Engineer: The target is an M67 family metallopeptidase from Algoriphagus: MLCITSSVFHQLLDEVEMVPEESCGFLFGKTENGDTKICEIMPVSNVSPDNKEVRFLIDGKDFMRAEKLADDNNLNLTGIYHTHLINSAYPSETDRVSAFPNFSYLIIAIPNLKYSDMKFWKLNKSNQFEEEAFRILN

The starting nanobody is: QVQLVESGGGLVQAGGSLRLSCAASGITFSLNILAWYRQDPGKQRALVARISIFGRSKYDDSVKGRFTISRDNAKNTVHLQMNSLKPEDTAVYYCNAMDPLLDEDYWGQGTQVTVSS

The predicted pose of the binder on its target:
Amino acid sequence: MLCITSSVFHQLLDEVEMVPEESCGFLFGKTENGDTKICEIMPVSNVSPDNKEVRFLIDGKDFMRAEKLADDNNLNLTGIYHTHLINSAYPSETDRVSAFPNFSYLIIAIPNLKYSDMKFWKLNKSNQFEEEAFRILN
Amino acid sequence: QVQLVESGGGLVQAGGSLRLSCAASGITFSLNILAWYRQDPGKQRALVARISIFGRSKYDDSVKGRFTISRDNAKNTVHLQMNSLKPEDTAVYYCNAMDPLLDEDYWGQGTQVTVSS
Repeated sequence: MLCITSSVFHQLLDEVEMVPEESCGFLFGKTENGDTKICEIMPVSNVSPDNKEVRFLIDGKDFMRAEKLADDNNLNLTGIYHTHLINSAYPSETDRVSAFPNFSYLIIAIPNLKYSDMKFWKLNKSNQFEEEAFRILN
Repeated sequence: QVQLVESGGGLVQAGGSLRLSCAASGITFSLNILAWYRQDPGKQRALVARISIFGRSKYDDSVKGRFTISRDNAKNTVHLQMNSLKPEDTAVYYCNAMDPLLDEDYWGQGTQVTVSS
């Protein structure tokens, strides 16, 4: 079961609201008794060379830095988040093609630059996204 | 038993500086979100500054550019450097540690900061 604390949820909103391009970053957590709790985020620059209102790309150096931060702090690199500027937290075909099988993908919908919805996705064995259930803890 | 102990408060003239410190025992700060709150008489505690596990900081608008939160995980401490102090900064300041894995808060006893005009 994926869990996000209220503190991490509000940190995500602080980073993504009012940003008029797709923003992105990493999610870090720990797994205990089959439950994964997201406890930290790492916002990174969207380095897409194309229209950043509908595309994002994470620099490989930021990926390596995230792996080191996770190891140094005894956390797991659990996943990646990015925003959609439309009212949909559903992954695009571009999102699917770029996805890694081991990560949870958080998509945050911010229509009019304000949070409306978020969903977690993970690739199945057929390389298709399946929605992951999650809770926001108080 | 968890204990957070603030120090470094006191009386200072407007324009001056103070450095608040908070030391913990019974917990390790390294996996905690740390913060400083203030409380005015008759009001609820208000966030002044927060620092995440990886060191990302956030400030109340009234203190941006004047206050700096920092953490020292090796010494198990968090600090608030308060520069260009104003009389409206007068309050009791509280150290807070939040464990995002247990979703539990710990609080210090508070330290008085008084800024004279």

How does it sit?

Analyst: CDR2 makes most of the contacts. Its Phe54 lies against target Phe28, Glu40, Leu69, Asn73 and Leu75, while its Arg50, Arg56 and Lys58 pair with acidic target residues. CDR3 rests on target Lys30 and Cys39. Numbering is sequential along each chain, without an antibody scheme. All structures and outcomes here are computed predictions about the interface, not measurements.

Engineer: In CDR3, Leu101 touches target Lys30, Lys37 and Cys39, and Asp103 grazes the target's C-terminal end. Is p.Leu101Tyr with p.Asp103Glu a gain or a loss for binding?

Analyst: A large predicted loss. No reliable pose emerges, so contacts cannot explain it.

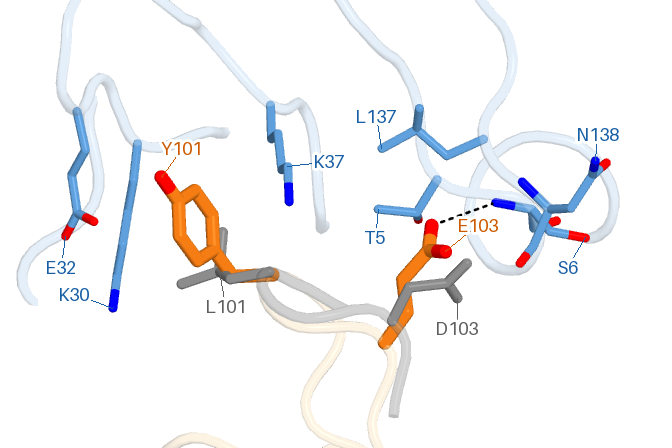
Mutations p.Leu101Tyr and p.Asp103Glu near target Thr5, Lys30 and Lys37, with old side chains gray, new ones orange and target residues blue. Each close-up shows one of several predicted models, with close polar atoms joined by dashes; a bond that most other predictions lack is treated as absent in the text.

Engineer: Binder Ile33 skims target Ser7 and Gln11. In CDR2, Ser52 and Arg56 both bond to target Glu40, the arginine also reaching target Gln11, Glu15, Ile41 and Pro43. Do p.Ile33Thr, p.Ser52Thr and p.Arg56Ser leave binding unchanged?

Analyst: No, predicted binding falls sharply. The placement is uncertain, and no single mutation can be blamed.

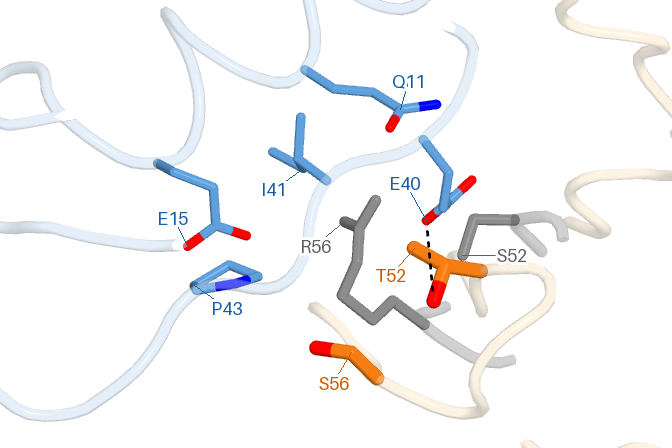
Mutations p.Arg56Ser and p.Ser52Thr beside target Gln11, Glu15 and Glu40.

Engineer: Binder Pro100 rests on target Cys39. How do p.Arg56Val, p.Pro100Asn and p.Leu101Tyr affect the bound state?

Analyst: It is predicted to be stabilised, and this variant becomes the parent sequence. The pose shifts, leaving Val56 without a lasting contact. Asn100 hydrogen-bonds to target Thr5, Ser7, Gln11, Cys39 and Glu40, and Tyr101 lies against target Lys30, Lys37 and Cys39. Unlike proline, asparagine donates hydrogen bonds from both backbone and side chain, which may outweigh the lost salt bridges.

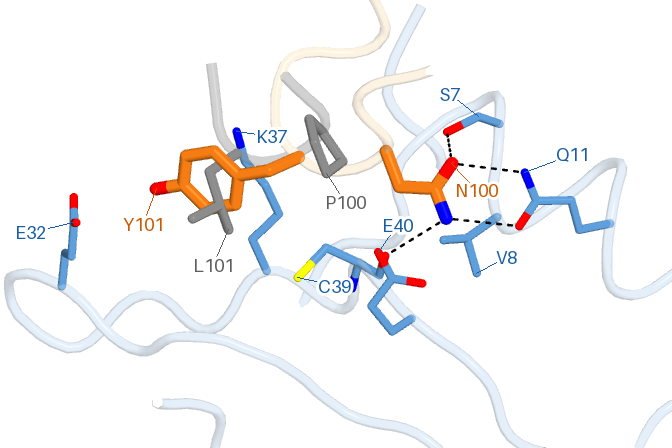
Mutations p.Pro100Asn and p.Leu101Tyr beside target Ser7, Lys37, Cys39 and Glu40.

Engineer: Binder Ile33 now grazes target Gln11 and Glu40, and binder Asp103 meets target Thr5, Ser6 and Ser7. Should p.Ile33Thr with p.Asp103Glu enhance or reduce affinity?

Analyst: It is expected to enhance it, and both are kept. Glu103 still bonds to the target's Ser6 backbone, binder Tyr101 gains a hydrogen bond to target Glu32, and binder Arg50 reaches target Gln11. Both mutations appeared in losing variants, so context seems to matter.

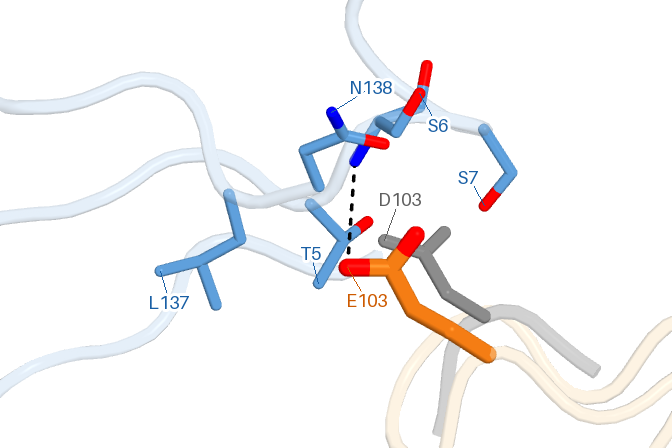
Mutation p.Asp103Glu beside target Thr5, Ser6 and Ser7.

Engineer: Binder Met98 leans on target Ser7, while binder Ser52 and Leu102 have no regular partner. Do p.Ser52Thr, p.Met98His and p.Leu102Arg compromise recognition?

Analyst: Yes, predicted recognition suffers. His98 hydrogen-bonds to target Ser7, but binder Asn100 loses its own bond there and its contact with target Val8, which may be the cost.

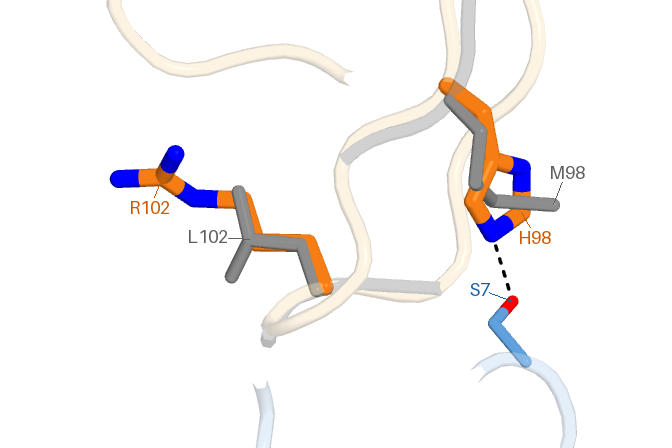
Mutations p.Met98His and p.Leu102Arg with target Ser7.

Engineer: Binder Phe54 covers the hydrophobic patch around target Phe28, while binder Asn100 and Glu103 hold the target's N-terminal stretch. Are p.Phe54Met, p.Asn100Tyr and p.Glu103Trp a gain or a loss?

Analyst: A heavy predicted loss, without a dependable pose. Bulky rings may not fit where smaller polar groups were bonding.

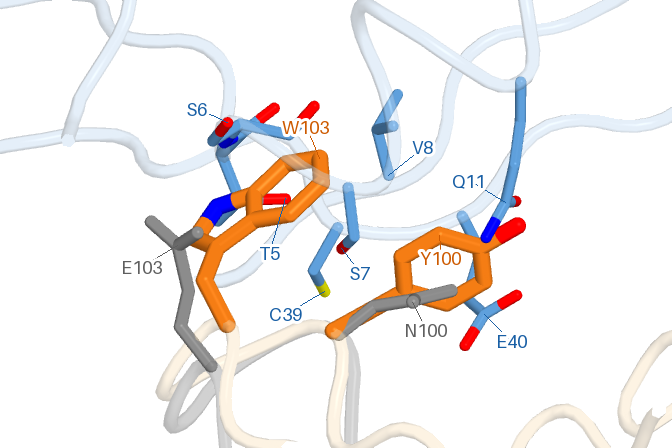
Mutations p.Asn100Tyr and p.Glu103Trp, laid onto the parent's pose, near target Thr5, Ser7 and Glu40.

Engineer: In CDR1, Thr28 and Leu31 make no lasting contact. Do p.Thr28Asp and p.Leu31Ser leave binding unchanged?

Analyst: No, predicted binding goes up, and both join the parent sequence. Neither new residue engages the target. Binder Phe54 regains target Asn73, but the contacts offer little explanation.

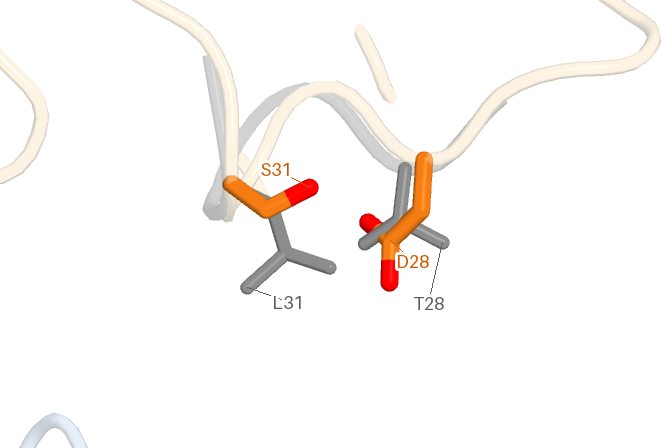
Mutations p.Thr28Asp and p.Leu31Ser, with no target residue close enough to draw.

Engineer: Binder Ile53 touches target Glu40 and Asn73, and binder Glu103 bonds to the backbone of target Ser6 and Ser7. What do p.Ile53Phe and p.Glu103Leu do to the bound state?

Analyst: The modelled complex is strongly destabilised. Phe53 keeps the same partners, while Leu103 touches target Thr5, Ser7 and Asn138 without hydrogen bonds. A carboxylate suits the exposed backbone amides at the start of a helix, so its removal is a plausible cause.

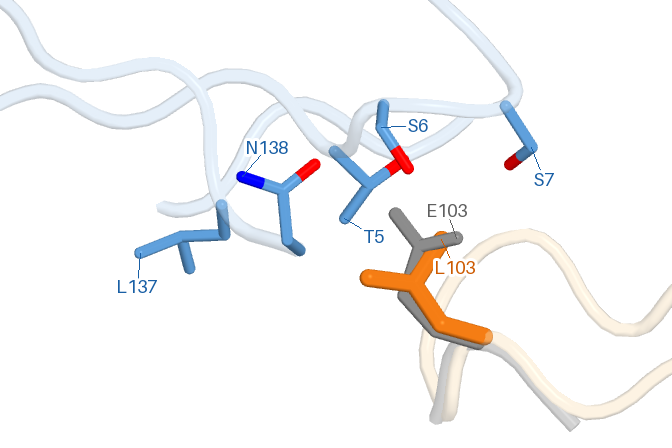
Mutation p.Glu103Leu beside target Thr5, Ser6, Ser7 and Asn138.

Engineer: With binder Phe54 on its patch, Met98 against target Ser7 and binder Glu103 at that helix, are p.Phe54Val, p.Met98Thr and p.Glu103Gln affinity-enhancing or reducing?

Analyst: Expected to be greatly reducing. Val54 reaches only target Leu69, binder Thr98 loses contact, and binder Gln103 bonds to the backbone of target Ser6 and Asn138, no longer Ser7. Valine is probably too short to span the patch.

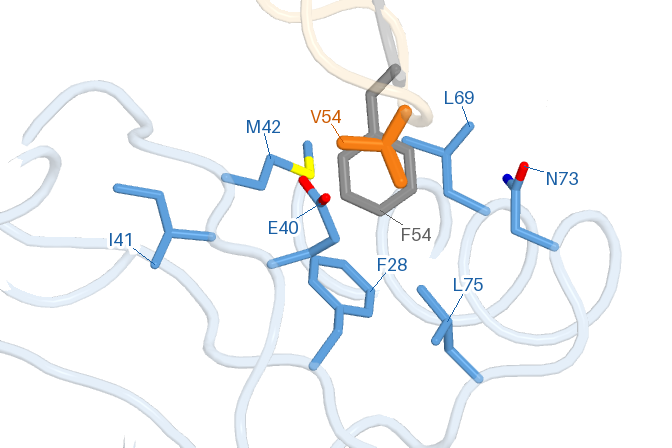
Mutation p.Phe54Val near target Phe28, Leu69 and Leu75.

Engineer: Returning to binder Ile53, on target Glu40 and Asn73, and binder Glu103 at the helix, do p.Ile53Ser and p.Glu103Arg compromise recognition?

Analyst: Yes, severely, in the prediction, and no pose is trustworthy. A positive charge probably suits the helix start poorly, and serine offers less packing surface.

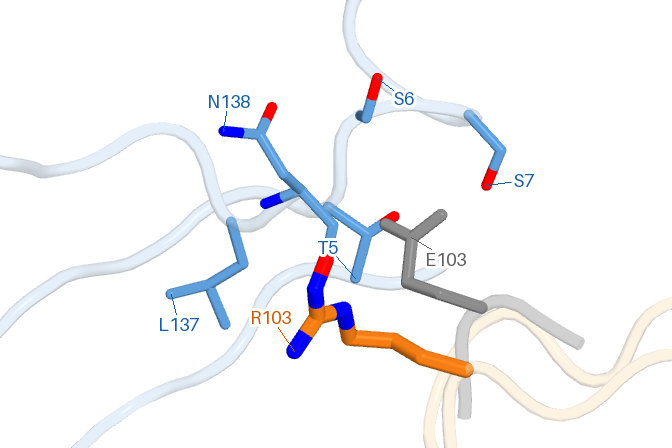
Mutation p.Glu103Arg near target Thr5, Ser6 and Ser7.

Engineer: Binder Ser57 and Glu104 lack regular partners, and Met98 still meets target Ser7. Would you call p.Ser57Ile, p.Met98His and p.Glu104Thr a gain or a loss?

Analyst: A predicted gain, and all three carry forward. Ile57 and Thr104 stay unengaged, while His98 both touches and hydrogen-bonds to target Ser7, this time with binder Asn100 keeping its bond. That may help, as may a salt bridge gained between binder Lys58 and target Asp14.

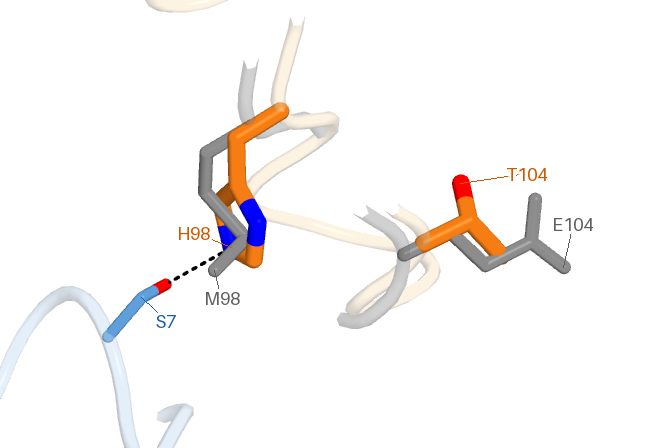
Mutations p.Met98His and p.Glu104Thr with target Ser7.

Engineer: Target Glu40 is grazed by binder Thr33, touched by Ile53 and hydrogen-bonded by Asn100. Is binding unchanged by p.Thr33Val, p.Ile53Tyr and p.Asn100Ser?

Analyst: No, computed binding drops steeply, with no settled pose. Serine may be too short to reproduce asparagine's network, though the other mutations could contribute.

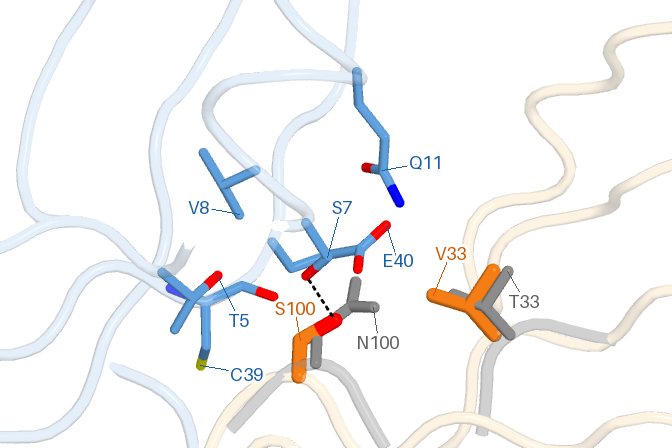
Mutations p.Asn100Ser and p.Thr33Val near target Ser7, Gln11 and Glu40.

Engineer: Binder Ser30 skims target Asn73. Beside the binder's Asn100 network, Tyr101 holds target Lys30, Glu32, Lys37 and Cys39. How does the bound state fare with p.Ser30Thr, p.Asn100Leu and p.Tyr101Trp?

Analyst: It is predicted to be greatly destabilised, and cannot be placed reliably. Losing the hydrogen-bonding amide and hydroxyl is a likely reason.

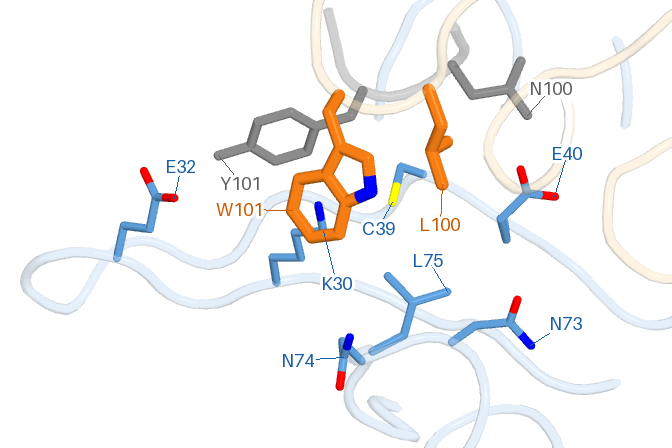
Mutations p.Asn100Leu and p.Tyr101Trp, laid onto the parent's pose, near target Lys30, Glu32 and Cys39.

Engineer: Binder Arg50 pairs with target Asp14, binder Phe54 covers its patch, and Tyr101 bonds to target Glu32. Should p.Arg50Lys, p.Phe54Leu and p.Tyr101Leu enhance or reduce affinity?

Analyst: A reduction is expected. The leucines keep much of the packing but miss target Leu69 and Glu32, and neither binder Lys50 nor Lys58 pairs with target Asp14. Charge alone apparently cannot replace arginine's reach.

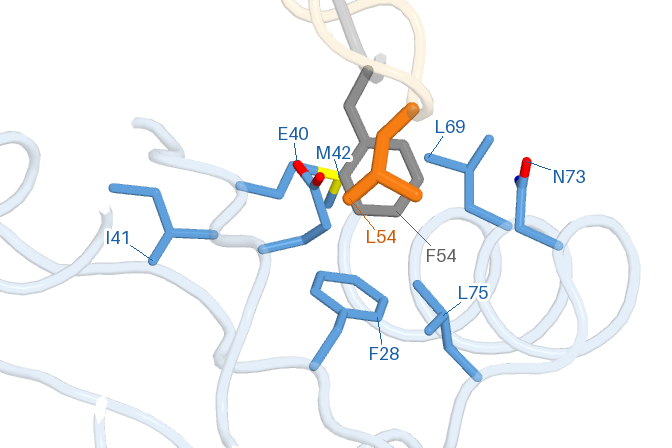
Mutation p.Phe54Leu near target Phe28, Glu40, Leu69 and Asn73.

Engineer: Do p.Ser30Thr, p.Arg50Phe and p.Phe54Tyr, at residues facing target Asn73, Asp14 and the Phe28 patch respectively, compromise recognition?

Analyst: Yes, predicted recognition is far poorer, with no convincing pose. Phenylalanine cannot form the salt bridge, and a hydroxyl may sit badly in the patch.

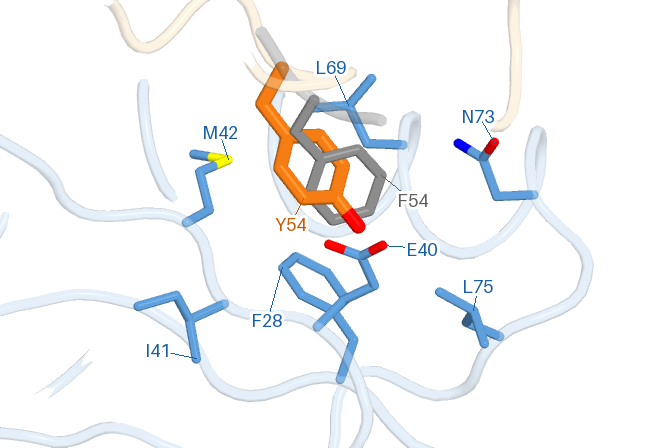
Mutation p.Phe54Tyr near target Phe28, Leu69 and Leu75.

Engineer: Binder Thr33 brushes target Gln11 and Glu40, and binder Arg50 holds target Asp14. Is p.Thr33Gln with p.Arg50Thr a gain or a loss?

Analyst: A large computed loss. Gln33 hydrogen-bonds to target Gln11, but binder Thr50 has no partner, and CDR3 loses bonds to target Thr5 and Ser7. The new bond seemingly cannot repay these and arginine's salt bridge.

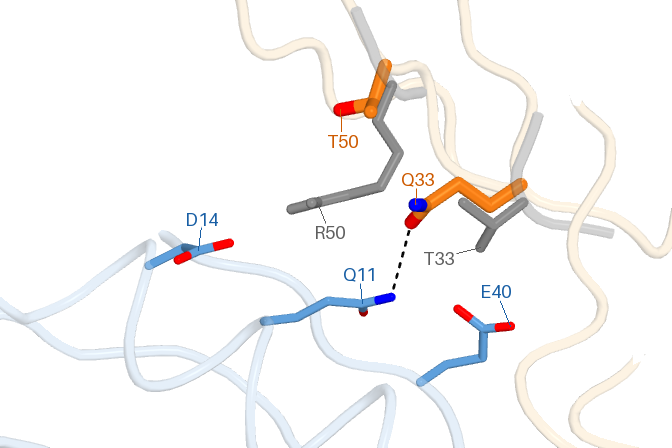
Mutations p.Thr33Gln and p.Arg50Thr near target Gln11, Asp14 and Glu40.

Engineer: Binder Val56 rests on target Pro43, with binder Thr33 still near target Glu40. Do p.Thr33Asp and p.Val56Ile leave binding unchanged?

Analyst: No, modelled binding goes down. Ile56 touches target Met42 instead, and binder Asp33 sits close to target Glu40, probably repelling it. Binder Lys58 also loses target Asp14.

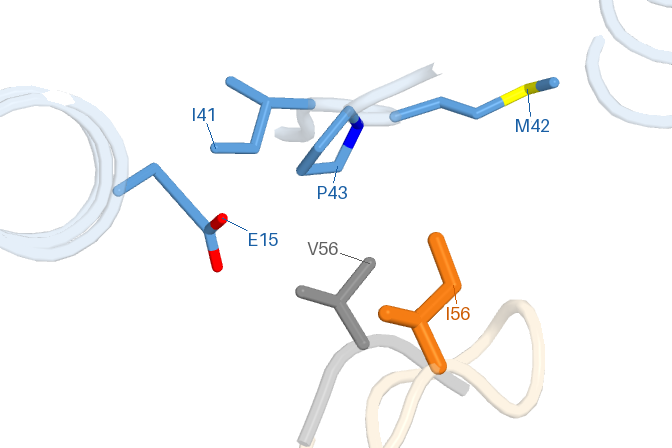
Mutation p.Val56Ile beside target Met42 and Pro43.

Engineer: Binder Phe54, Val56 and His98 meet the target's Phe28 patch, Pro43 and Ser7 respectively. How would you characterise the bound state with p.Phe54Tyr, p.Val56Tyr and p.His98Leu?

Analyst: Strongly destabilised, by prediction. Tyr54 bonds to the target's Ile41 backbone but leaves target Phe28, Glu40 and Asn73. Binder Tyr56 bonds to target Glu15, binder Leu98 only touches target Ser7, and binder Lys58 loses its salt bridge. The new bonds apparently fail to replace what is displaced.

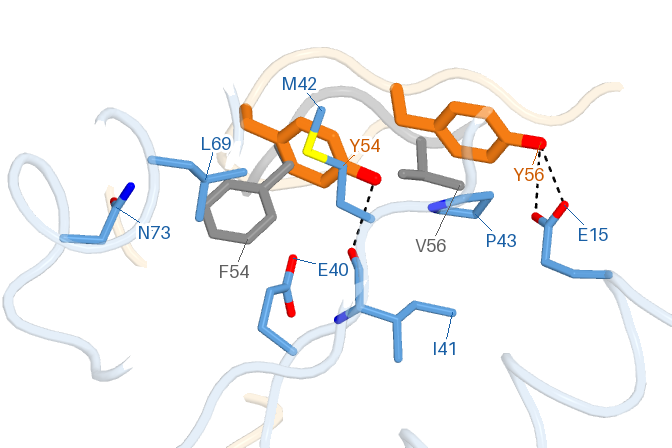
Mutations p.Phe54Tyr and p.Val56Tyr near target Glu15, Ile41, Pro43 and Leu69.

Engineer: Which design is best overall?

Analyst: The one carrying p.Thr28Asp, p.Leu31Ser, p.Ile33Thr, p.Arg56Val, p.Ser57Ile, p.Met98His, p.Pro100Asn, p.Leu101Tyr, p.Asp103Glu and p.Glu104Thr. It is predicted to bind far better than the start, with a confidently modelled interface: QVQLVESGGGLVQAGGSLRLSCAASGIDFSSNTLAWYRQDPGKQRALVARISIFGVIKYDDSVKGRFTISRDNAKNTVHLQMNSLKPEDTAVYYCNAHDNYLETDYWGQGTQVTVSS

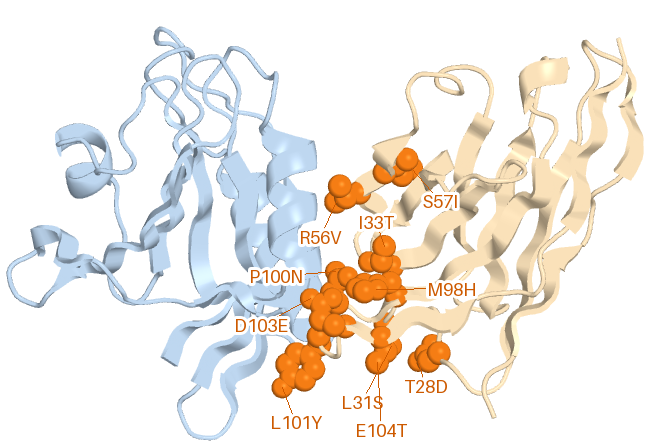
The final complex, with the target pale blue, the binder pale orange and side chains differing from the start as orange spheres.

Engineer: What does this target want from a binder?

Analyst: In CDR3, the predictions favor hydrogen bonding: Asn100 bridging target Thr5, Ser7, Cys39 and Glu40, a tyrosine at 101 reaching target Glu32, a glutamate at 103 against the helix start, and a histidine at 98 on target Ser7. In CDR2, they favor Phe54 on the hydrophobic patch, Ile53 and Val56 packing nearby, and Arg50 and Lys58 pairing with target Asp14.

They disfavor replacing binder Asn100, shrinking or hydroxylating Phe54, removing Arg50 or the negative charge at 103, and putting an acid at 33 beside target Glu40. Every variant combines mutations, so each single-position preference remains an inference.